Interviewer: The target is an SMI1/KNR4 family protein from Chitinophagaceae.

Target sequence: MKKIILNGTDTTVRLERQAGVWPSQQQILDFETALGYPLPADYKEFLLTYNGGVCELKNIIKPVSGYLCDLFGLFDQSADPGIMPLKLPACDELTELWGQLPSNLLPVGAVDSGDMIAMRFYPAGVEIVIVDHEDDQLNSLVVADSFTAFLAGTVRENEP

Starting minibinder: SLRRRIDRFLRHLRDNGFAAARDPAAYEAFLAQIRSPKIRRIIAQGYWIFEMLVFRARRYPRRGISFDEALRRLRDDLFRRLARV

Folding the sequences together gives this model.
């Protein structure tokens, strides 16, 4: 297991499984260009250092407490990391599962319950949201103001 | 009935294990029998998570859930959500 540390912050989240492959800086830039938004620096550090994996979100955020999740990584087509890849919100695969996602909503993880962990982009910054897969309107719960803050919340021993 | 079709598909997955999860033909044939868009979406979402869990566990068995546990979660999710349709 590997601890997730971002910009010197120990998130106390551990990767139960790491993808074991890493993107280049150019692959990240190409993804940002296709997405239409710059990725936050801490999230780019996550991709460059860890690039996705399986972690436990138990007792950190009520909608996802007690579940494992995949945090997505950026992979080329030849990789077979056993971790789901980042995909553009408009891609056919996500559209089939979720309907047409807003272009500013990037799925960054999937909870074993079926819920989506997503990053929402807006002019002032980003926020991390949980999208209830059973909600036909894709209503979301804002749970953090950064990817680091979202992961740092995973250390709390909380009631759901 | 819908319940019977789901139980048959889940039994197919249980009986064939990872080989069935790697072969989408049975899934696609099962889904083709379902006309309701809402029911199809529920099944598709559940199966997508099931696939994720199964393929994750093959590459990381130490903390991955078992195939039987993944199948149990799929079954519980499908029947819980479909009871409200």
């Amino acid at each position: 297991m590997k601890k997730i540390i971002l910009n010197g912050t120990d998130t106390t989240v551990r990767l139960e499984r790491q993808a074991g492959v890493w993107p280049s800086q150019q692959q990240i830039l190409d993804f940002e260009t296709a997405l239409g938004y710059p990725l936050p620096a801490d999230y780019k550090e996550f991709l460059l250092t860890y690039n996705g994996g399986v972690c436990e979100l138990k007792n950190i955020i009520k909608p996802v407490s007690g579940y494992l999740c995949d945090l997505f990584g950026l992979f080329d087509q030849s990789a077979d990391p056993g971790i789901m890849p980042l995909k553009l919100p408009a891609c056919d695969e996500l559209t089939e599962l979720w309907g047409q996602l807003p272009s500013n909503l990037l799925p960054v993880g999937a909870v074993d319950s079926g819920d989506m962990i997503a990053m929402r982009f807006y002019p002032a910054g980003v926020e991390i949201v949980i999208v209830d897969h059973e909600d036909d309107q894709l209503n979301s719960l804002v749970v953090a103001d950064s990817f680091t803050a979202f992961l740092a919340g995973t250390v709390r021993e909380n009631e759901p | 009935s819908l319940r019977r079709r789901i139980d048959r598909f889940l039994r197919h997955l249980r009986d064939n294990g990872f080989a069935a999860a790697r072969d989408p033909a049975a899934y696609e044939a099962f889904l083709a029998q379902i006309r309701s868009p809402k029911i199809r979406r529920i099944i598709a979402q559940g199966y997508w998570i099931f696939e994720m869990l199964v393929f994750r566990a093959r590459r990381y068995p130490r903390r991955g859930i078992s195939f039987d546990e993944a199948l149990r979660r799929l079954r519980d999710d499908l029947f819980r959500r479909l009871a409200r349709v």

Designer: All structures and changes in binding discussed here are computed predictions, not measurements.

Interviewer: What does Arg41→Glu/Arg81→Glu do to the binder?

Designer: It is computed to be strongly unfavorable and is dropped. Originally, Arg41 rests against the target's Trp98 and Arg81 against its Glu134. The variant has no reliable pose, but two new acids may be poorly tolerated by this acidic surface.

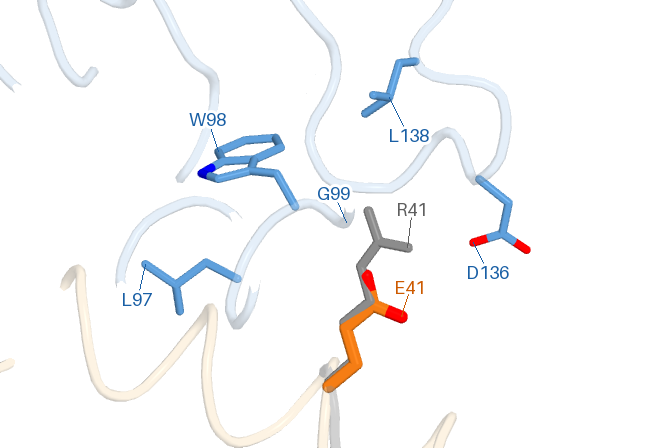
Arg41→Glu near the target's Trp98 and Asp136, overlaid on the earlier pose, with the old side chain gray, the new one orange and target residues blue. Only one of the repeated predictions is pictured each time, with dashes for its possible hydrogen bonds; the discussion ignores those that don't recur across predictions.

Interviewer: And Lys38→Arg/Gln45→Glu, both in helix 4?

Designer: This is far inferior to the start by the score. Lys38 forms a salt bridge with the target's Asp136, and Gln45 hydrogen-bonds to its Leu97 backbone. Glutamate cannot donate a hydrogen bond as glutamine does, which may matter, though the variant's placement is too uncertain to tell.

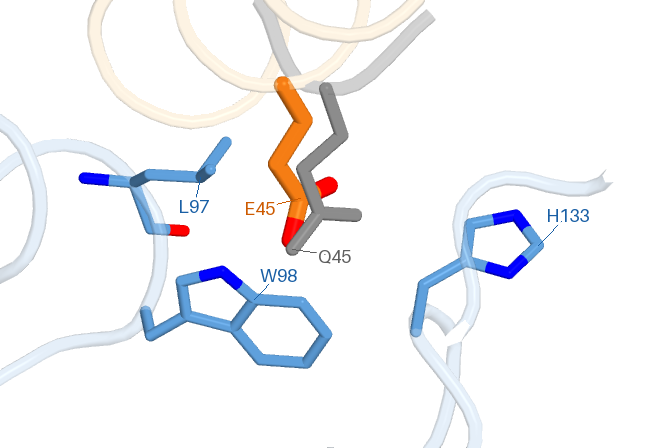
Gln45→Glu beside the target's Leu97, Trp98 and His133.

Interviewer: What about Ile49→Ala/Leu53→Arg?

Designer: It underperforms in silico, so the starting design stays. Arg53 replaces simple packing on the target's Asp112 with a salt bridge and a backbone hydrogen bond. However, Ala49 only grazes the target's Gly114, where isoleucine packed. That loss may outweigh the polar gains.

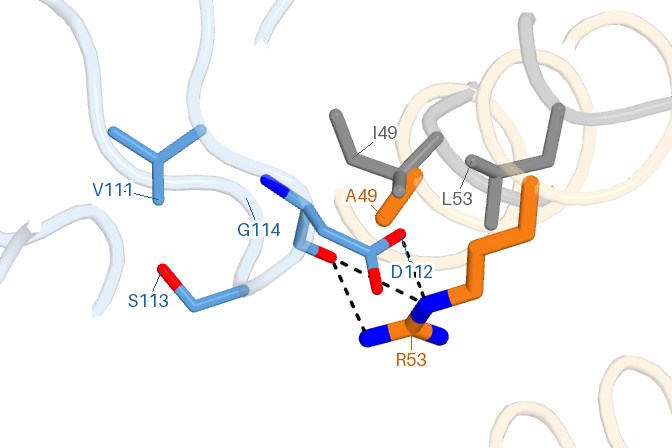
Ile49→Ala/Leu53→Arg along the target's Val111 to Gly114.

Interviewer: How does Leu53→His/Phe55→Tyr fare?

Designer: It is superior by the score and becomes the best design so far. Phe55 had no stable contact, whereas Tyr55 lies against the target's Gly82, Ile83 and Met84. His53 only brushes the target's Asp112, so the tyrosine's packing seems the likelier benefit, though neither mutation appears alone.

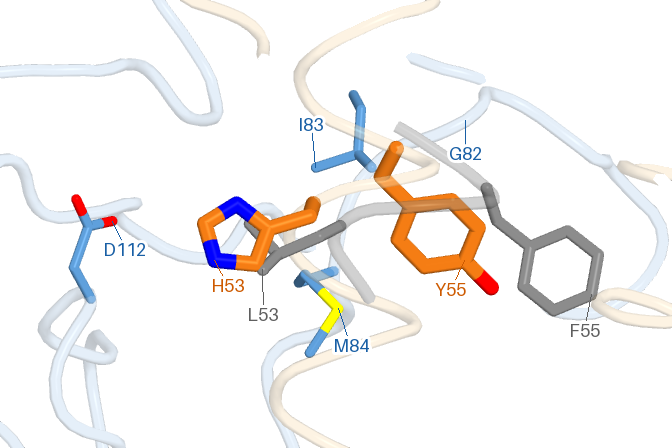
Phe55→Tyr/Leu53→His with the target's Gly82, Ile83, Met84 and Asp112.

Interviewer: Building on that, Leu31→Phe/Arg80→Phe?

Designer: The pair is computed to be unfavorable and is set aside. In helix 3, Phe31 packs against the target's Glu96, which leucine hardly reached. In helix 5, Phe80 gives up a salt bridge to the target's Glu134 and finds no lasting contact. The added packing apparently cannot compensate.

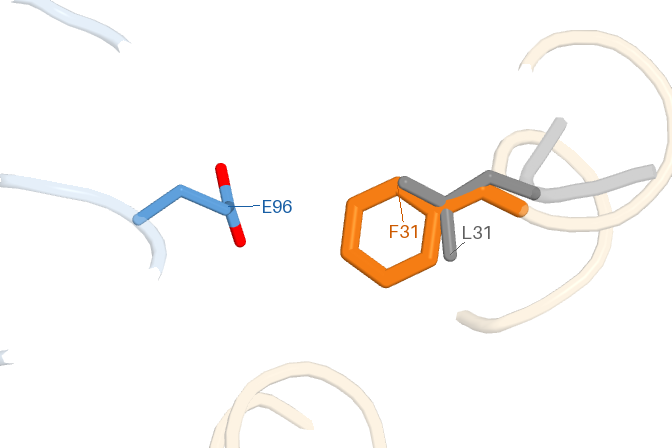
Leu31→Phe next to the target's Glu96.

Interviewer: What happens with Ala44→Arg/Met52→Arg?

Designer: It outperforms the best design so far in silico, and both mutations carry forward. Arg44 adds a salt bridge to alanine's packing on the target's Glu96. Met52 lay against the target's Asp70 and Asp112 without balancing their charge. Arg52 forms salt bridges with both and hydrogen-bonds to the target backbone at Ala110 and Val111. Charge matching plausibly helps, although the pose also shifts.

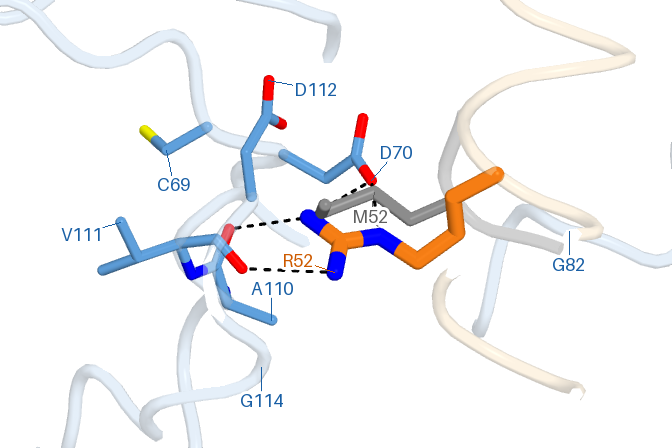
Met52→Arg among the target's Asp70, Ala110, Val111 and Asp112.

Interviewer: And Glu51→Tyr/Arg81→Tyr?

Designer: By the score it is far inferior, and it is discarded. Position 51 still barely reaches the target's Pro81. Tyr81 packs on and hydrogen-bonds to the target's Glu134, but arginine's salt bridge is gone, as is the one from the binder's Arg52 to the target's Asp112. A neutral hydrogen bond may be a poor substitute for a charge pair.

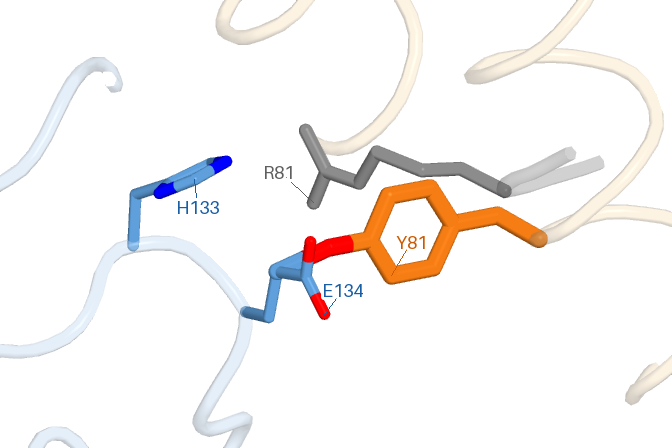
Arg81→Tyr beside the target's His133 and Glu134.

Interviewer: What about Arg63→His/Arg81→Ser?

Designer: That underperforms badly in silico and is not kept. In the loop after helix 4, Arg63 packed on the target's Met1 and Leu68 and paired with its Glu56, while His63 retains only Met1. Short, uncharged Ser81 scarcely reaches the target's Glu134. Either loss could contribute.

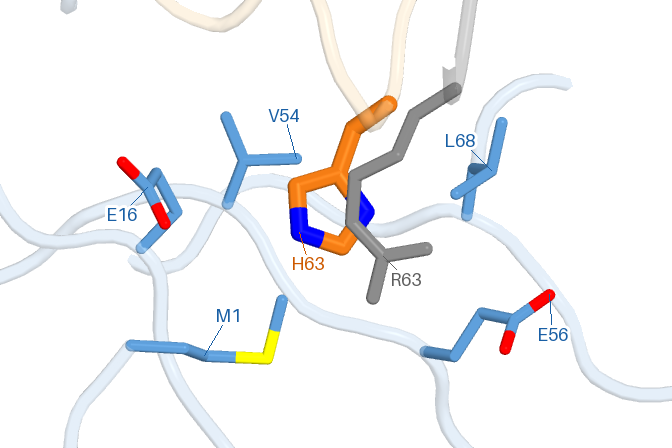
Arg63→His near the target's Met1, Glu56 and Leu68.

Interviewer: How does Arg59→Lys/Arg80→Asp compare?

Designer: It is inferior by the score, so nothing changes. Arg59 had a salt bridge to the target's Asp80, but Lys59 sits near the target's Arg17, a like charge. The binder's new Asp80 loses the bridge to the target's Glu134, and Arg52 loses its bridge to the target's Asp112. These broken pairs probably explain the decline.

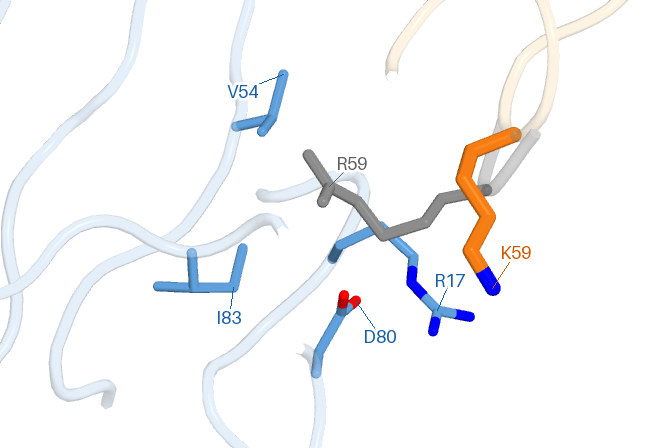
Arg59→Lys with the target's Arg17 and Asp80.

Interviewer: And Arg52→Gln/Arg80→Lys?

Designer: This is computed to be highly unfavorable and is dropped. Gln52 merely packs on the target's Met84, giving up arginine's salt bridges and backbone hydrogen bonds. Lys80 stays positive yet fails to hold the target's Glu134, suggesting that arginine's reach and shape matter as well as its charge.

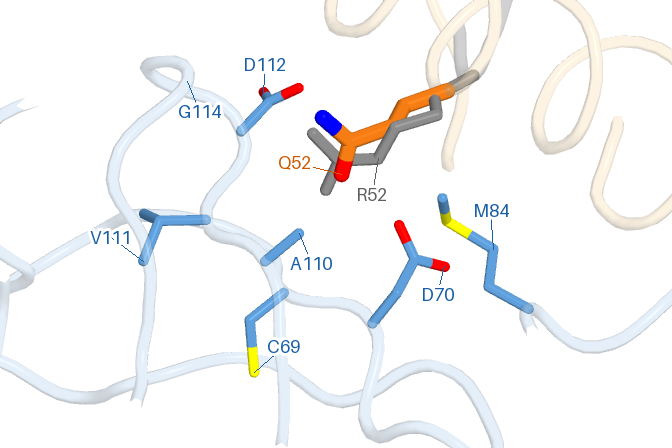
Arg52→Gln amid the target's Asp70, Met84, Ala110 and Asp112.

Interviewer: What does Lys38→Arg/Arg41→His do?

Designer: It underperforms in silico and is left behind. Arg38 preserves the salt bridge to the target's Asp136. Arg41 hydrogen-bonded to the target's Thr95 backbone and packed on its Leu97, whereas His41 uses the Glu96 backbone and Trp98. That looks like an even exchange, so the cost may lie with the binder's Arg52, which loses its hold on the target's Ala110 and Asp112.

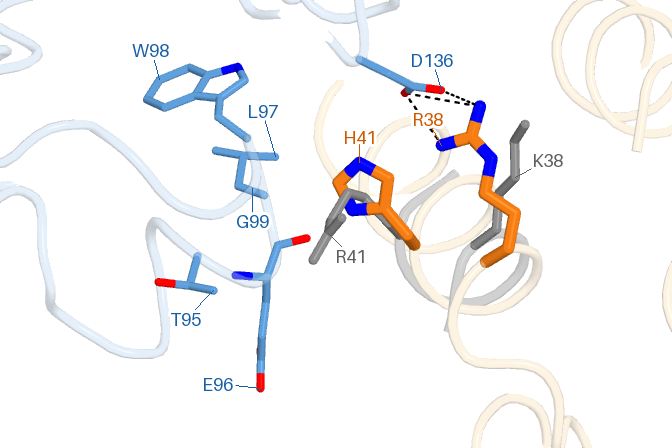
Arg41→His/Lys38→Arg near the target's Thr95 to Gly99 and Asp136.

Interviewer: And Glu51→Lys/Arg63→Tyr?

Designer: It is computed to be favorable and becomes the best design so far. Lys51 packs against the target's Gly82, which glutamate only skimmed, and its positive charge may better suit this acidic target. Tyr63 keeps the packing on the target's Met1 and Leu68 but loses the bridge to its Glu56, so that bridge appears dispensable.

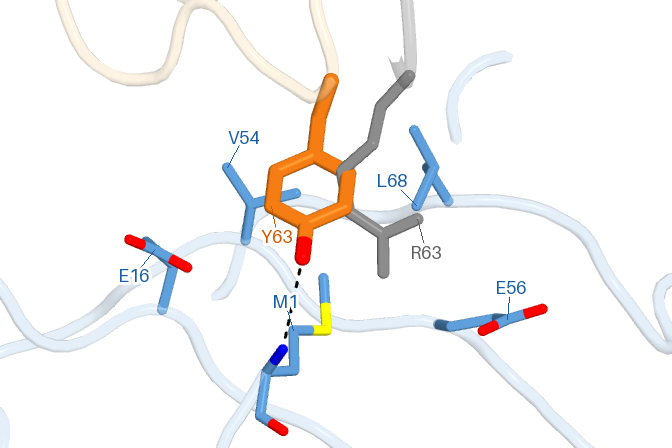
Arg63→Tyr beside the target's Met1, Glu56 and Leu68.

Interviewer: What about Tyr60→Phe/Tyr63→Phe?

Designer: The result is essentially neutral by the score, and the tyrosines stay. Phe60 keeps the target's Glu16 and Val54 and adds Arg17 and Ile83, while Phe63 adds the target's Glu16 and Val54 to Met1 and Leu68. Elsewhere, the binder's Trp48 and Tyr55 lose some packing. The two hydroxyls seem to matter little.

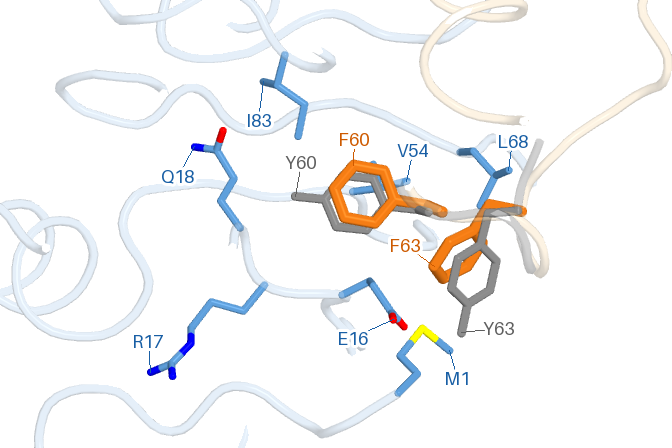
Tyr63→Phe/Tyr60→Phe with the target's Met1, Glu16, Val54 and Leu68.

Interviewer: How does Tyr55→Glu/Arg81→Asp fare?

Designer: It is far inferior by the score and is discarded. Tyr55 covered the target's Pro81, Gly82 and Ile83, but Glu55 keeps only Gly82 and approaches the target's Asp80. The binder's Asp81 faces the target's Glu134 with a like charge in place of a salt bridge. Repulsion at both sites is a plausible cause.

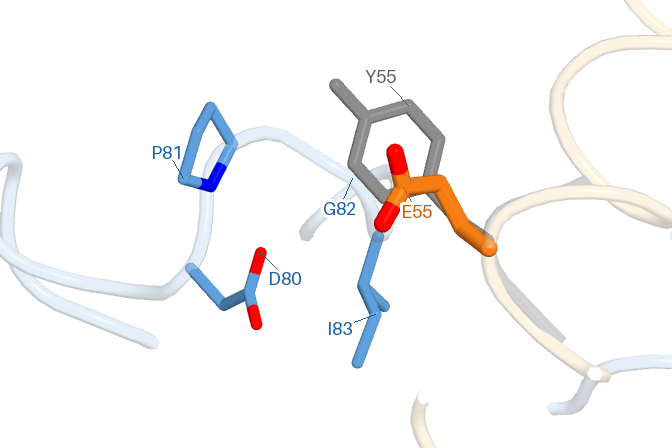
Tyr55→Glu against the target's Asp80 to Ile83.

Interviewer: And Tyr60→His/Asp77→Leu?

Designer: This is computed to be unfavorable and is not adopted. His60 packs on the target's Glu16 and Val54 as tyrosine did. Leu77 removes a like charge near the target's Glu134 and makes no stable contact. The contacts do not explain the decline.

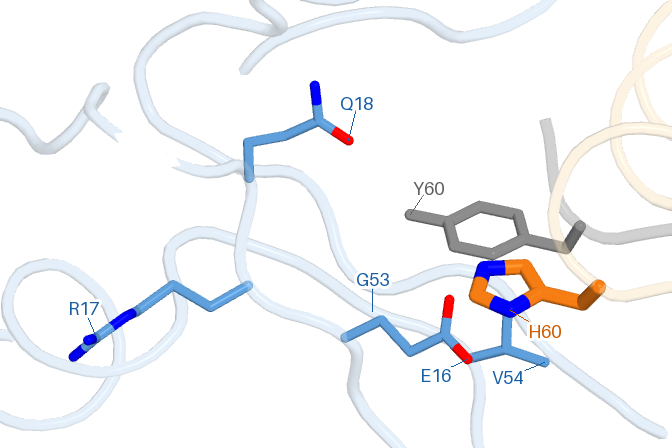
Tyr60→His near the target's Glu16 and Val54.

Interviewer: Which design is best overall?

Designer: The one carrying Ala44→Arg/Glu51→Lys/Met52→Arg/Leu53→His/Phe55→Tyr/Arg63→Tyr. It is far superior to the start by the score, with a confidently predicted interface.

Final sequence: SLRRRIDRFLRHLRDNGFAAARDPAAYEAFLAQIRSPKIRRIIRQGYWIFKRHVYRARRYPRYGISFDEALRRLRDDLFRRLARV

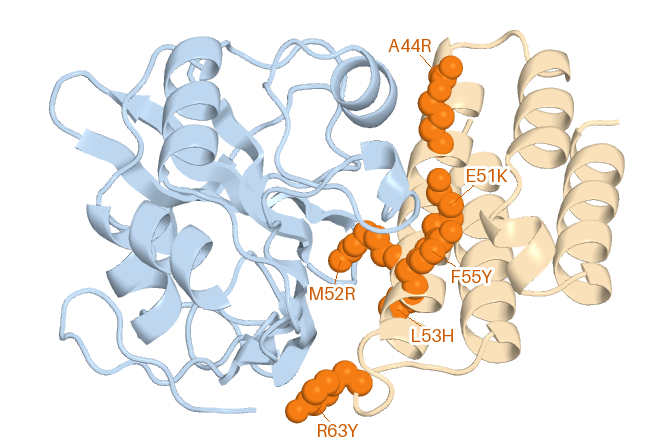
The final complex, with the target pale blue, the binder pale orange and side chains that differ from the start as orange spheres.

Interviewer: What does this target want from a binder?

Designer: The predictions favor arginines facing its acidic patches, though the mutations come in pairs, so individual credit is inferred. On helix 4, the binder's Arg52 and Arg56 pair with the target's Asp70 and Asp112, and Arg44 lies against its Glu96. On helix 5, Arg80, Arg81 and Arg84 converge on the target's Glu134.

Around these, the predictions favor substantial side chains that pack. The binder's Trp48 fits against the target's Phe72, Met84, Leu97, Trp98 and Ala110, Ile49 covers its Gly114, and Tyr55 and Lys51 meet its loop around Gly82. Gln45 hydrogen-bonds to the target backbone at Leu97 and His133, and binder positions 60 and 63 accept tyrosine or phenylalanine.

The changes to avoid, by these predictions, are new acids facing the target, shrinking Ile49, and replacing Arg52, Arg80 or Arg81. Every variant that introduces an acid or replaces one of those arginines underperforms in silico.